The target was a peptidoglycan-binding domain-containing protein from Streptomyces, possibly a single domain of it.

Target sequence: MRATASAAPAPVLRIGDQGPEVKELQLRLGQLLLYTGDADGVYGKQVEDAVRNYQWSRGITADEPGVYGEATRAHLEAETSQP

Starting nanobody (VHH), 123 residues: QVQLQESGGGLVQAGGSLRLSCTASGRTSSLKIMGWFRQAPGKDREFVAAINLSLGYTDNAGSVKGRFTISRDNAKNTVYLQMNSLKPEDTAVYYCAASYRYTSRPLDRYDYWGQGTQVTVSS

Co-folded model of the target and the binder:
């Protein structure tokens, strides 16, 4: 059921996480020139800093700083193209 | 509310270098990105390079990677395009662009444009 046509909750991502969802995050942040590292699927310090910078730039307060939660995802996906 | 003024264009022989400058004036404090595009006669305007004004991150088109470098002087509200190893194919009008949104390559995401400066590379 992973996110077919339904609004199934997407995972919250944070430092230490890995996988295709982290790679997508990296690519979307790259489209905004907020991330320049490899899209290697590893949520490292650079990704955490980029997410924190994004949240600050949009006034997003519903998610923990540096954590890619539901509110941050909704904002980012609205202004980037699916990679 | 933002004016962009390019300078530094001209005629140069192949293999040579030029440095373009673009100075922003007006309501510049909310700008996020500045960049360079170019348009050769009869062709569409194409992305050259962009810089994140606060973080300094850069993106370059593949065709100019390793030869062109975008940079920013924070004190002067100015971005530069250092163009080395110029080729006749680099001949174009070069346009400075600026955006209130984070972006890099999409032309339609840029809010302000300069008048352009001609770069001509002779063989």
């Amino acid at each position: 059921m992973r996110a077919t046509a339904s609004a199934a909750p997407a995972p919250v991502l944070r430092i230490g996480d890995q996988g295709p969802e982290v790679k997508e995050l990296q690519l979307r942040l790259g489209q905004l020139l907020l991330y320049t590292g490899d899209a290697d699927g590893v949520y490292g310090k650079q990704v955490e800093d980029a997410v924190r910078n994004y949240q600050w730039s949009r006034g997003i307060t519903a998610d923990e700083p540096g954590v890619y939660g539901e509110a941050t995802r909704a904002h980012l996906e609205a202004e980037t193209s699916q990679p | 509310q933002v004016q962009l003024q390019e300078s530094g264009g001209g005629l140069v022989q192949a293999g040579g270098s030029l440095r373009l400058s673009c100075t922003a004036s007006g309501r510049t404090s909310s700008l996020k990105i500045m960049g360079w595009f170019r348009q050769a006669p009869g062709k569409d305007r194409e992305f050259v390079a962009a810089i994140n004004l606060s973080l300094g991150y850069t993106d370059n088109a593949g065709s100019v990677k390793g030869r062109f470098t975008i940079s920013r002087d924070n004190a002067k509200n100015t971005v530069y395009l250092q163009m080395n190893s110029l080729k006749p194919e680099d001949t174009a009008v070069y346009y400075c662009a600026a955006s209130y949104r984070y972006t890099s390559r999409p032309l339609d995401r840029y809010d302000y444009w300069g008048q352009g400066t001609q770069v001509t590379v002779s063989s």

Residues are numbered sequentially along each chain, not by an antibody scheme. The structures and outcomes described here were all computed, and none was measured.

The starting design sat on the target's L33–T36 loop and the helices nearby. Binder I33, in CDR1, lay against target L33. In CDR2, N52 touched the same leucine and hydrogen-bonded to its backbone, while Y57 stretched along target L33, L34, Y35 and T36. From CDR3, Y102 rested on target L32, L34 and S57, and R109 made a hydrogen bond to the backbone of target E79.

## Variant 1

L55A and T103S together had a strongly negative predicted effect. Binder L55 had only grazed target L34 and N53, as T103 had grazed target Q31, L32 and L33. Both mutations removed nonpolar bulk, and the variant had no reliable pose. Such light contacts did not explain so large a loss.

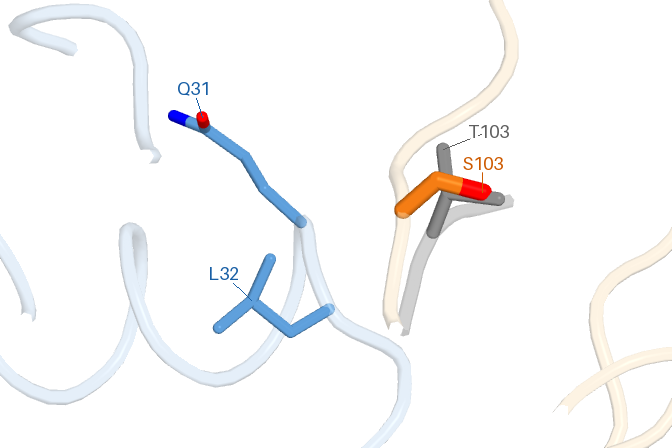
T103S near target Q31 and L32, overlaid on the earlier pose, with the old side chain gray, the new one orange and target residues blue. These views use one predicted model apiece and draw its polar contacts as dashes; only those that persist from model to model count as bonds in the text.

## Variant 2

With N52K and Y57W, predicted affinity fell sharply, and no convincing complex emerged. Lysine replaced the short amide that had bonded to the target's L33 backbone, and tryptophan put a wider ring along the loop. Either could have disturbed the fit.

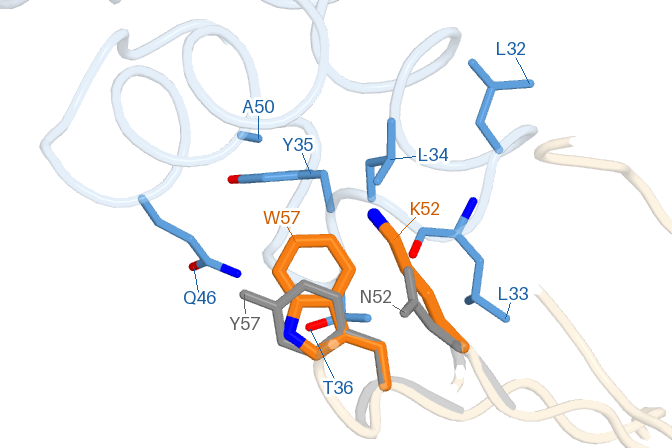
Y57W and N52K, overlaid on the earlier pose, around target L32–T36, Q46 and A50.

## Variant 3

The variant carrying Y57F and S104G scored below the starting design. Binder position 57 kept the ring that had covered the target loop but lost its hydroxyl. S104, which had brushed target Q31 and L33, became a glycine that may have loosened CDR3. The pose was uncertain, and the two effects could not be separated.

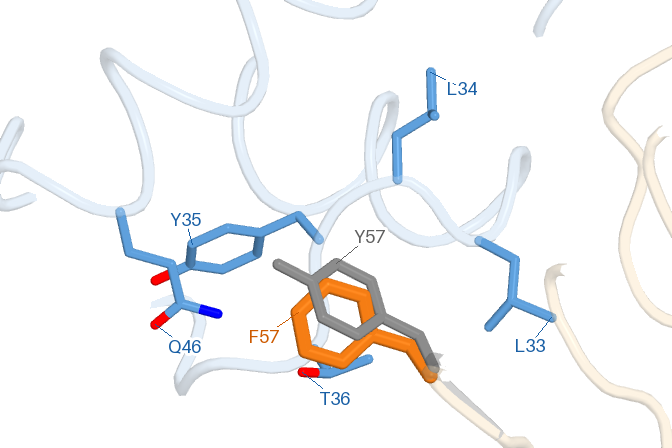
Y57F beside target L33–T36 and Q46, superimposed on the earlier pose.

## Variant 4

Pairing Y57F with T103S gave a design predicted to bind far more weakly. The changes were chemically small: a hydroxyl removed over the target loop and a methyl removed near target Q31–L33. Even so, the binder could not be placed reliably. Each mutation had now appeared in two pairs, but neither alone.

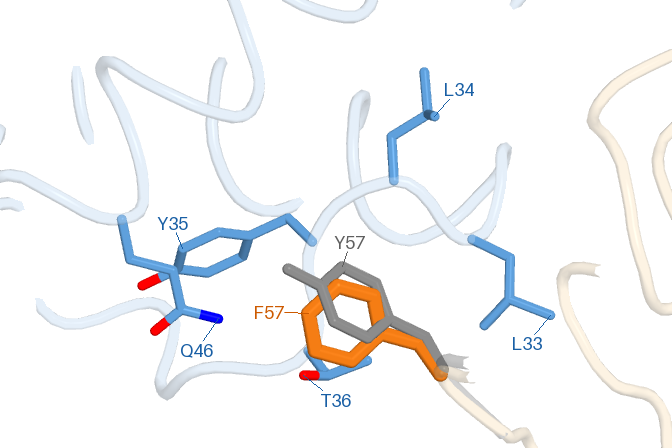
Y57F set onto the earlier pose, with target L33–T36 and Q46.

## Variant 5

Y57P alone was far inferior by the score and left no dependable pose. Proline could hardly span target L33–T36 as tyrosine had. It also restricts the backbone and lacks an amide hydrogen, so it may have distorted CDR2.

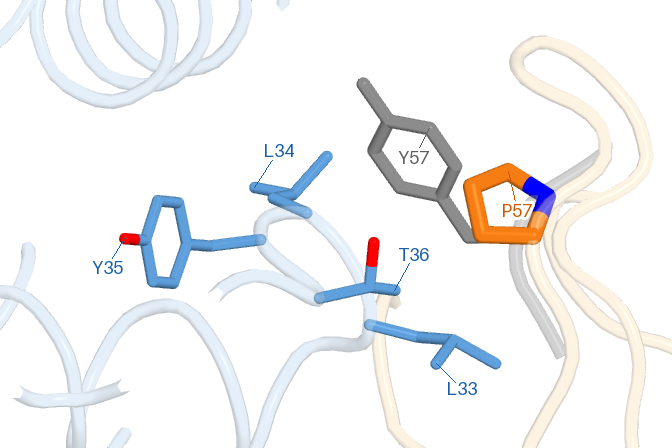
Y57P against target L33–T36, overlaid on the earlier pose.

## Variant 6

Predicted affinity fell steeply with I51G, and the binding position became uncertain. Binder I51 had made only faint contact with target L33. This position usually faces into a nanobody's body, so removing its side chain probably deprived CDR2 of support right beside N52.

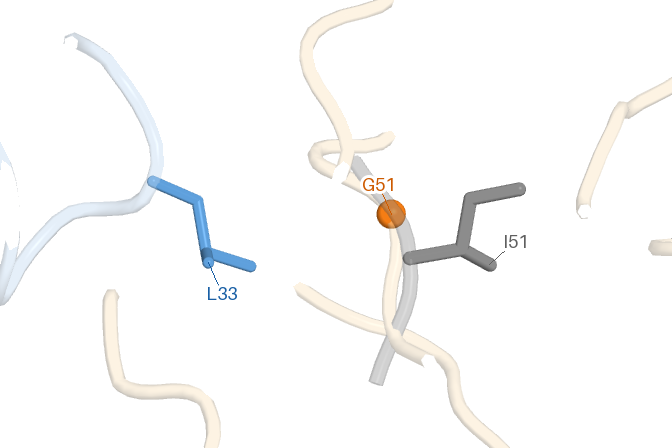
I51G and target L33.

## Variant 7

S54A with Y57F scored far below the starting design, without a settled pose. Binder S54 had no persistent contact with the target, although its hydroxyl may have helped shape CDR2. Y57F had lost with three different partners, which cast suspicion on phenylalanine over the target loop without isolating it.

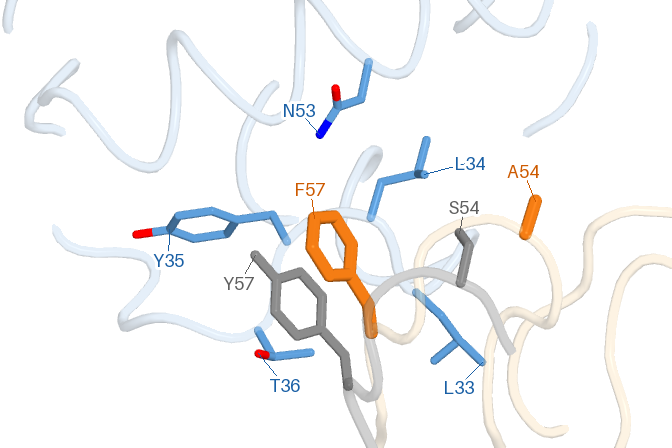
Y57F and S54A, with target L33–T36 and N53.

## Variant 8

The predicted effect of Y57L was positive. Binder L57 kept the contacts with target L33, L34 and T36 and gave up the one with Y35. A compact, branched hydrocarbon plausibly nested against the two target leucines better than a flat ring did, so covering more of the loop was not in itself an advantage. This became the best design so far.

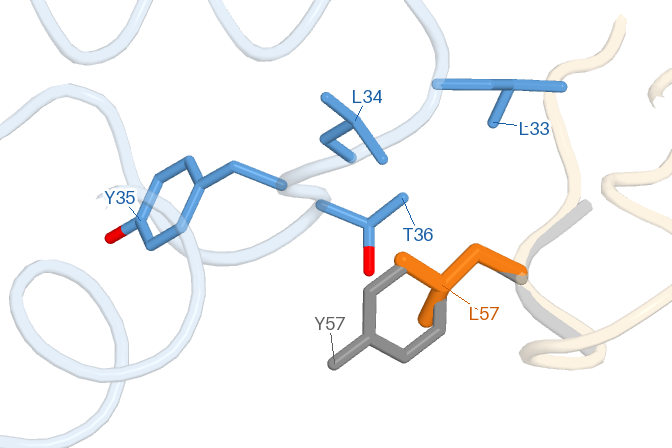
Y57L beside target L33, L34, Y35 and T36.

## Variant 9

L57M and Y102W, added to the Y57L design, made predicted affinity fall a long way. Methionine exchanged leucine's branched shape for a flexible chain, and tryptophan enlarged the ring lying on target L32, L34 and S57. Poorer fit at either site was possible, but no trustworthy pose was available to show it.

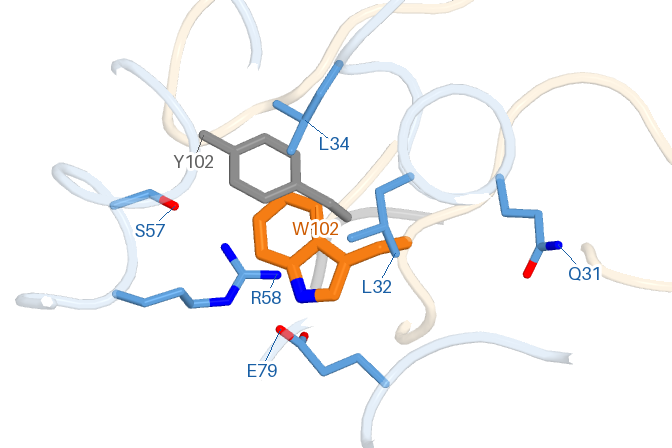
Y102W among target Q31, L32, L34, S57, R58 and E79.

## Variant 10

The combination of L55F and Y102F was predicted to bind more tightly than the best design so far. Where binder L55 had skimmed target L34 and N53, F55 packed against both and reached W56. Binder F102 stayed on target L32 and S57 and exchanged L34 for R58. The added aromatic surface at 55 and the less polar ring at 102 could each have suited this partly hydrophobic patch. Both were carried forward with L57.

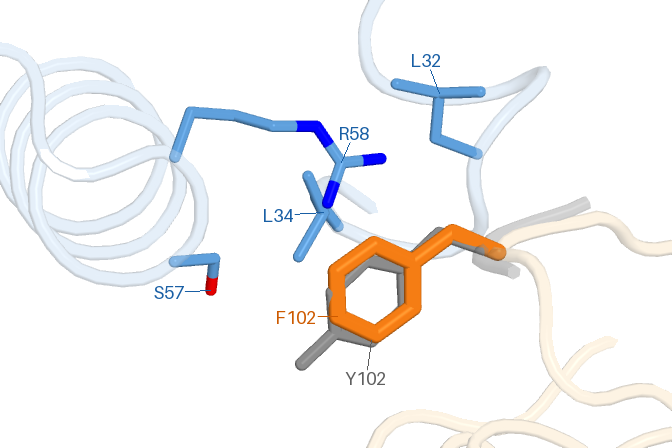
Y102F with target L32, L34, S57 and R58.

## Variant 11

T58G with T103I had a large negative predicted effect, and no clear pose remained. Binder T58 had lightly touched target L33 and T36, and glycine there may have made CDR2 too flexible. Isoleucine at 103 kept threonine's branching but replaced its hydroxyl with hydrocarbon near target Q31 and L32. Neither could be singled out.

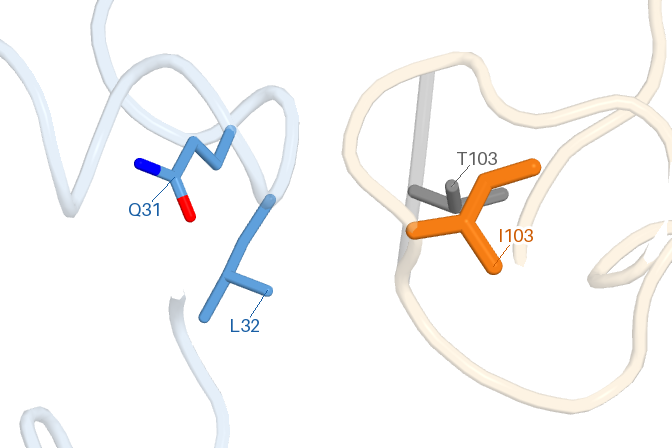
T103I near target Q31 and L32, laid over the earlier pose.

## Variant 12

L57P scored far below the best design so far. Leucine's packing on target L33, L34 and T36 gave way to an uncertain pose. Proline had now lost against both tyrosine and leucine, consistent with a need for side-chain reach and an ordinary backbone here.

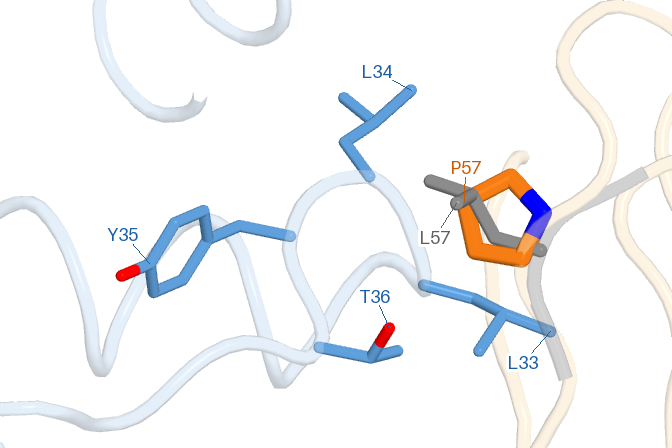
L57P next to target L33–T36.

## Variant 13

With L57I and T103M, the binder was predicted to bind much more weakly and could not be positioned with confidence. Isoleucine moved the branch point of the side chain facing the target loop, while methionine put a longer, nonpolar chain near target Q31–L33. The pair did not reveal which mattered.

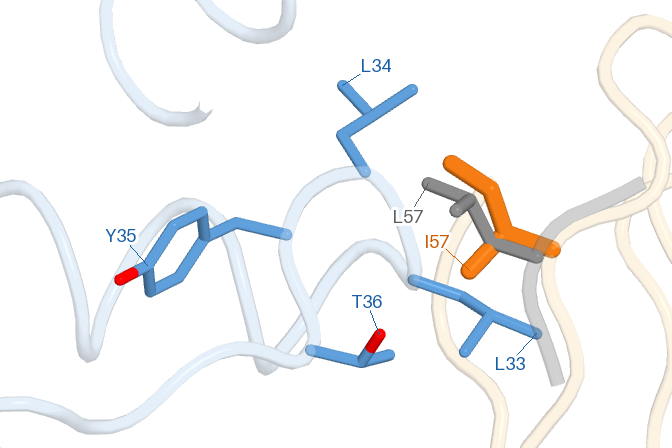
L57I facing target L33–T36.

## Variant 14

I51F combined with T103Q was far inferior by the score. Both original binder residues had been at the margin of the contact, I51 by target L33 and T103 by Q31–L33. Both replacements were larger, and no reliable complex was obtained. The earlier contacts offered little explanation.

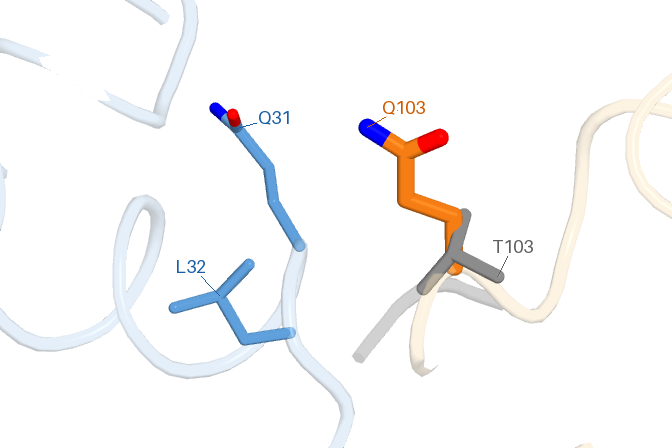
T103Q with target Q31 and L32.

## Variant 15

On its own, L57I made predicted affinity fall sharply and left the pose unresolved. Isoleucine matches leucine in size and is similarly hydrophobic, but it branches next to the backbone. The packing on target L33, L34 and T36 therefore seemed to depend on shape. This mutation could by itself have accounted for the loss in variant 13.

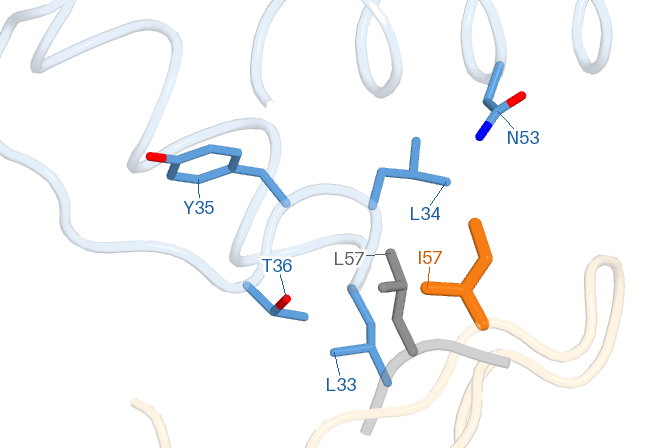
L57I with target L33–T36 and N53.

## Variant 16

T103S, now tested singly, also scored far below the best design so far, with no dependable pose. Only a methyl group was lost, from a residue in slight contact with target Q31–L33. Threonine's combination of branching and a hydroxyl may have held CDR3 in shape, which would fit the losses in every variant that replaced it.

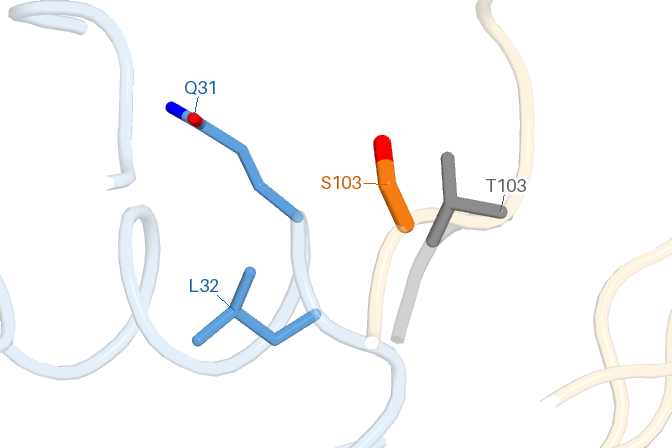
T103S beside target Q31 and L32.

## Variant 17

The predicted effect of N52W with F102Y was strongly negative. Tryptophan removed the binder amide that bonded to the target's L33 backbone. The other mutation restored the starting tyrosine at a position lying on target L32, S57 and R58. The pose became uncertain, and the pair gave no separate verdict on tyrosine.

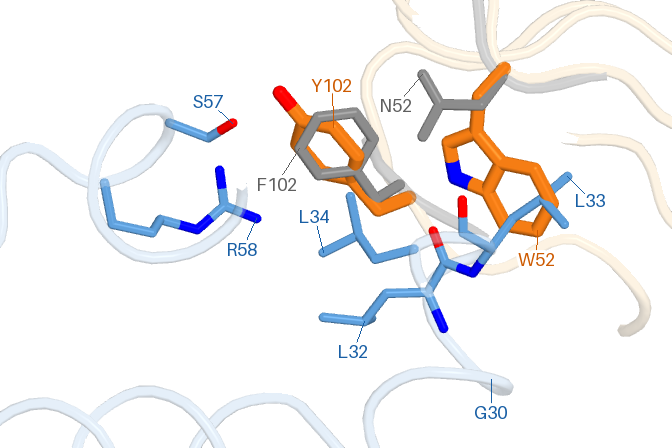
F102Y and N52W, overlaid on the earlier pose, with target G30, L32–L34, S57 and R58.

## Variant 18

N52W alone was predicted to bind far more weakly, again without a credible pose. Asparagine had both packed on target L33 and bonded to its backbone, and a bulky indole probably could not reproduce that close approach. The loss did not require F102Y, and it agreed with the result for the lysine-containing variant 2.

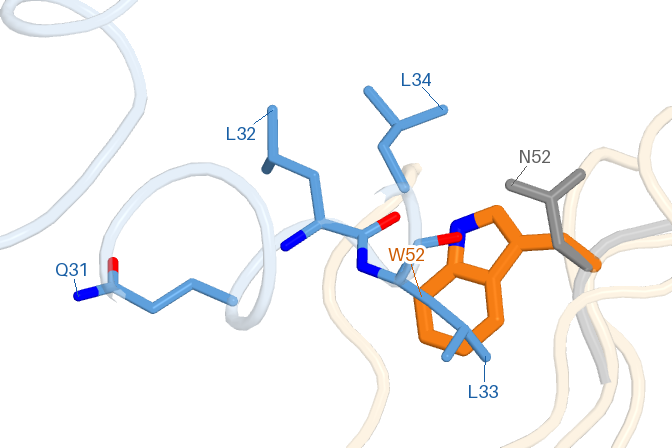
N52W near target Q31–L34, superimposed on the earlier pose.

## Variant 19

With I51F alone, predicted affinity rose over the best design so far. Binder F51 touched target L33 as lightly as isoleucine had, but a new backbone-to-backbone hydrogen bond appeared between binder S104 and target Q31. The gain was probably indirect, with a larger side chain supporting the binding loops where glycine had not. The mutation was kept, and its result pointed to T103Q, alone or in combination, as the problem in variant 14.

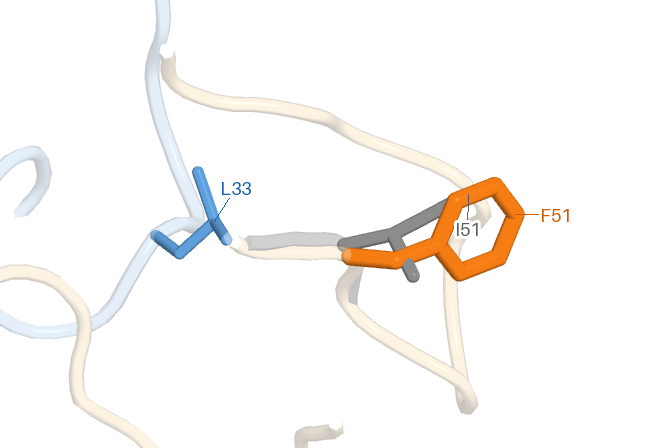
I51F and target L33.

## The final design

Variant 19 was the best overall, carrying I51F, L55F, Y57L and Y102F.

Final sequence: QVQLQESGGGLVQAGGSLRLSCTASGRTSSLKIMGWFRQAPGKDREFVAAFNLSFGLTDNAGSVKGRFTISRDNAKNTVYLQMNSLKPEDTAVYYCAASYRFTSRPLDRYDYWGQGTQVTVSS

It scored far above the starting design, and its predicted interface was of moderate confidence. Binder I33, N52, L57 and D59 surrounded target L33, while F55 and F102 lay on the neighbouring helical surface. In this model F102 again touched target L34, along with L32 and S57. The starting bond from binder R109 to target E79 was no longer among the main contacts.

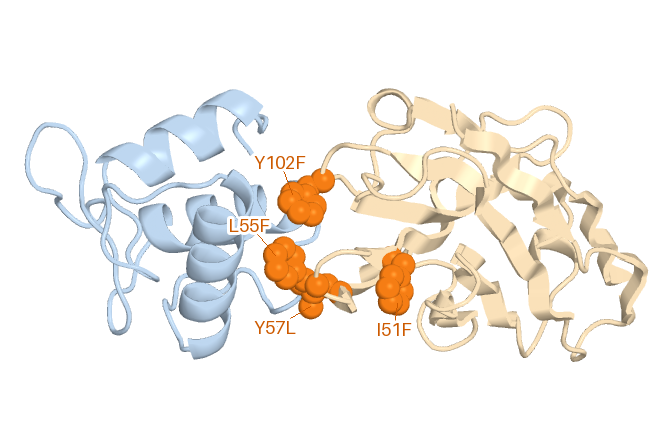
The whole final complex, with the target pale blue, the binder pale orange and the side chains that differ from the start as orange spheres.

## What this target wants from a binder

The predictions favored closely fitted nonpolar packing around target L32, L33 and L34, supported by hydrogen bonds to the target backbone at L33 and Q31. On the binder, that meant the small amide of asparagine at 52 and leucine at 57. Phenylalanines at 55 and 102, supported only as a pair, extended the packing to target N53, W56 and S57. The models also preferred a bulky hydrophobic residue at 51, best of all phenylalanine, and threonine at 103, although neither made much direct contact.

The clearest things to avoid, by these predictions, were glycine at 51, tryptophan at 52, proline or isoleucine at 57, and serine at 103. Other replacements, including phenylalanine at 57 and tryptophan at 102, lost only in pairs, so the case against them was weaker. Even conservative swaps could carry a large predicted cost, suggesting that this surface asks for a particular shape as well as hydrophobicity.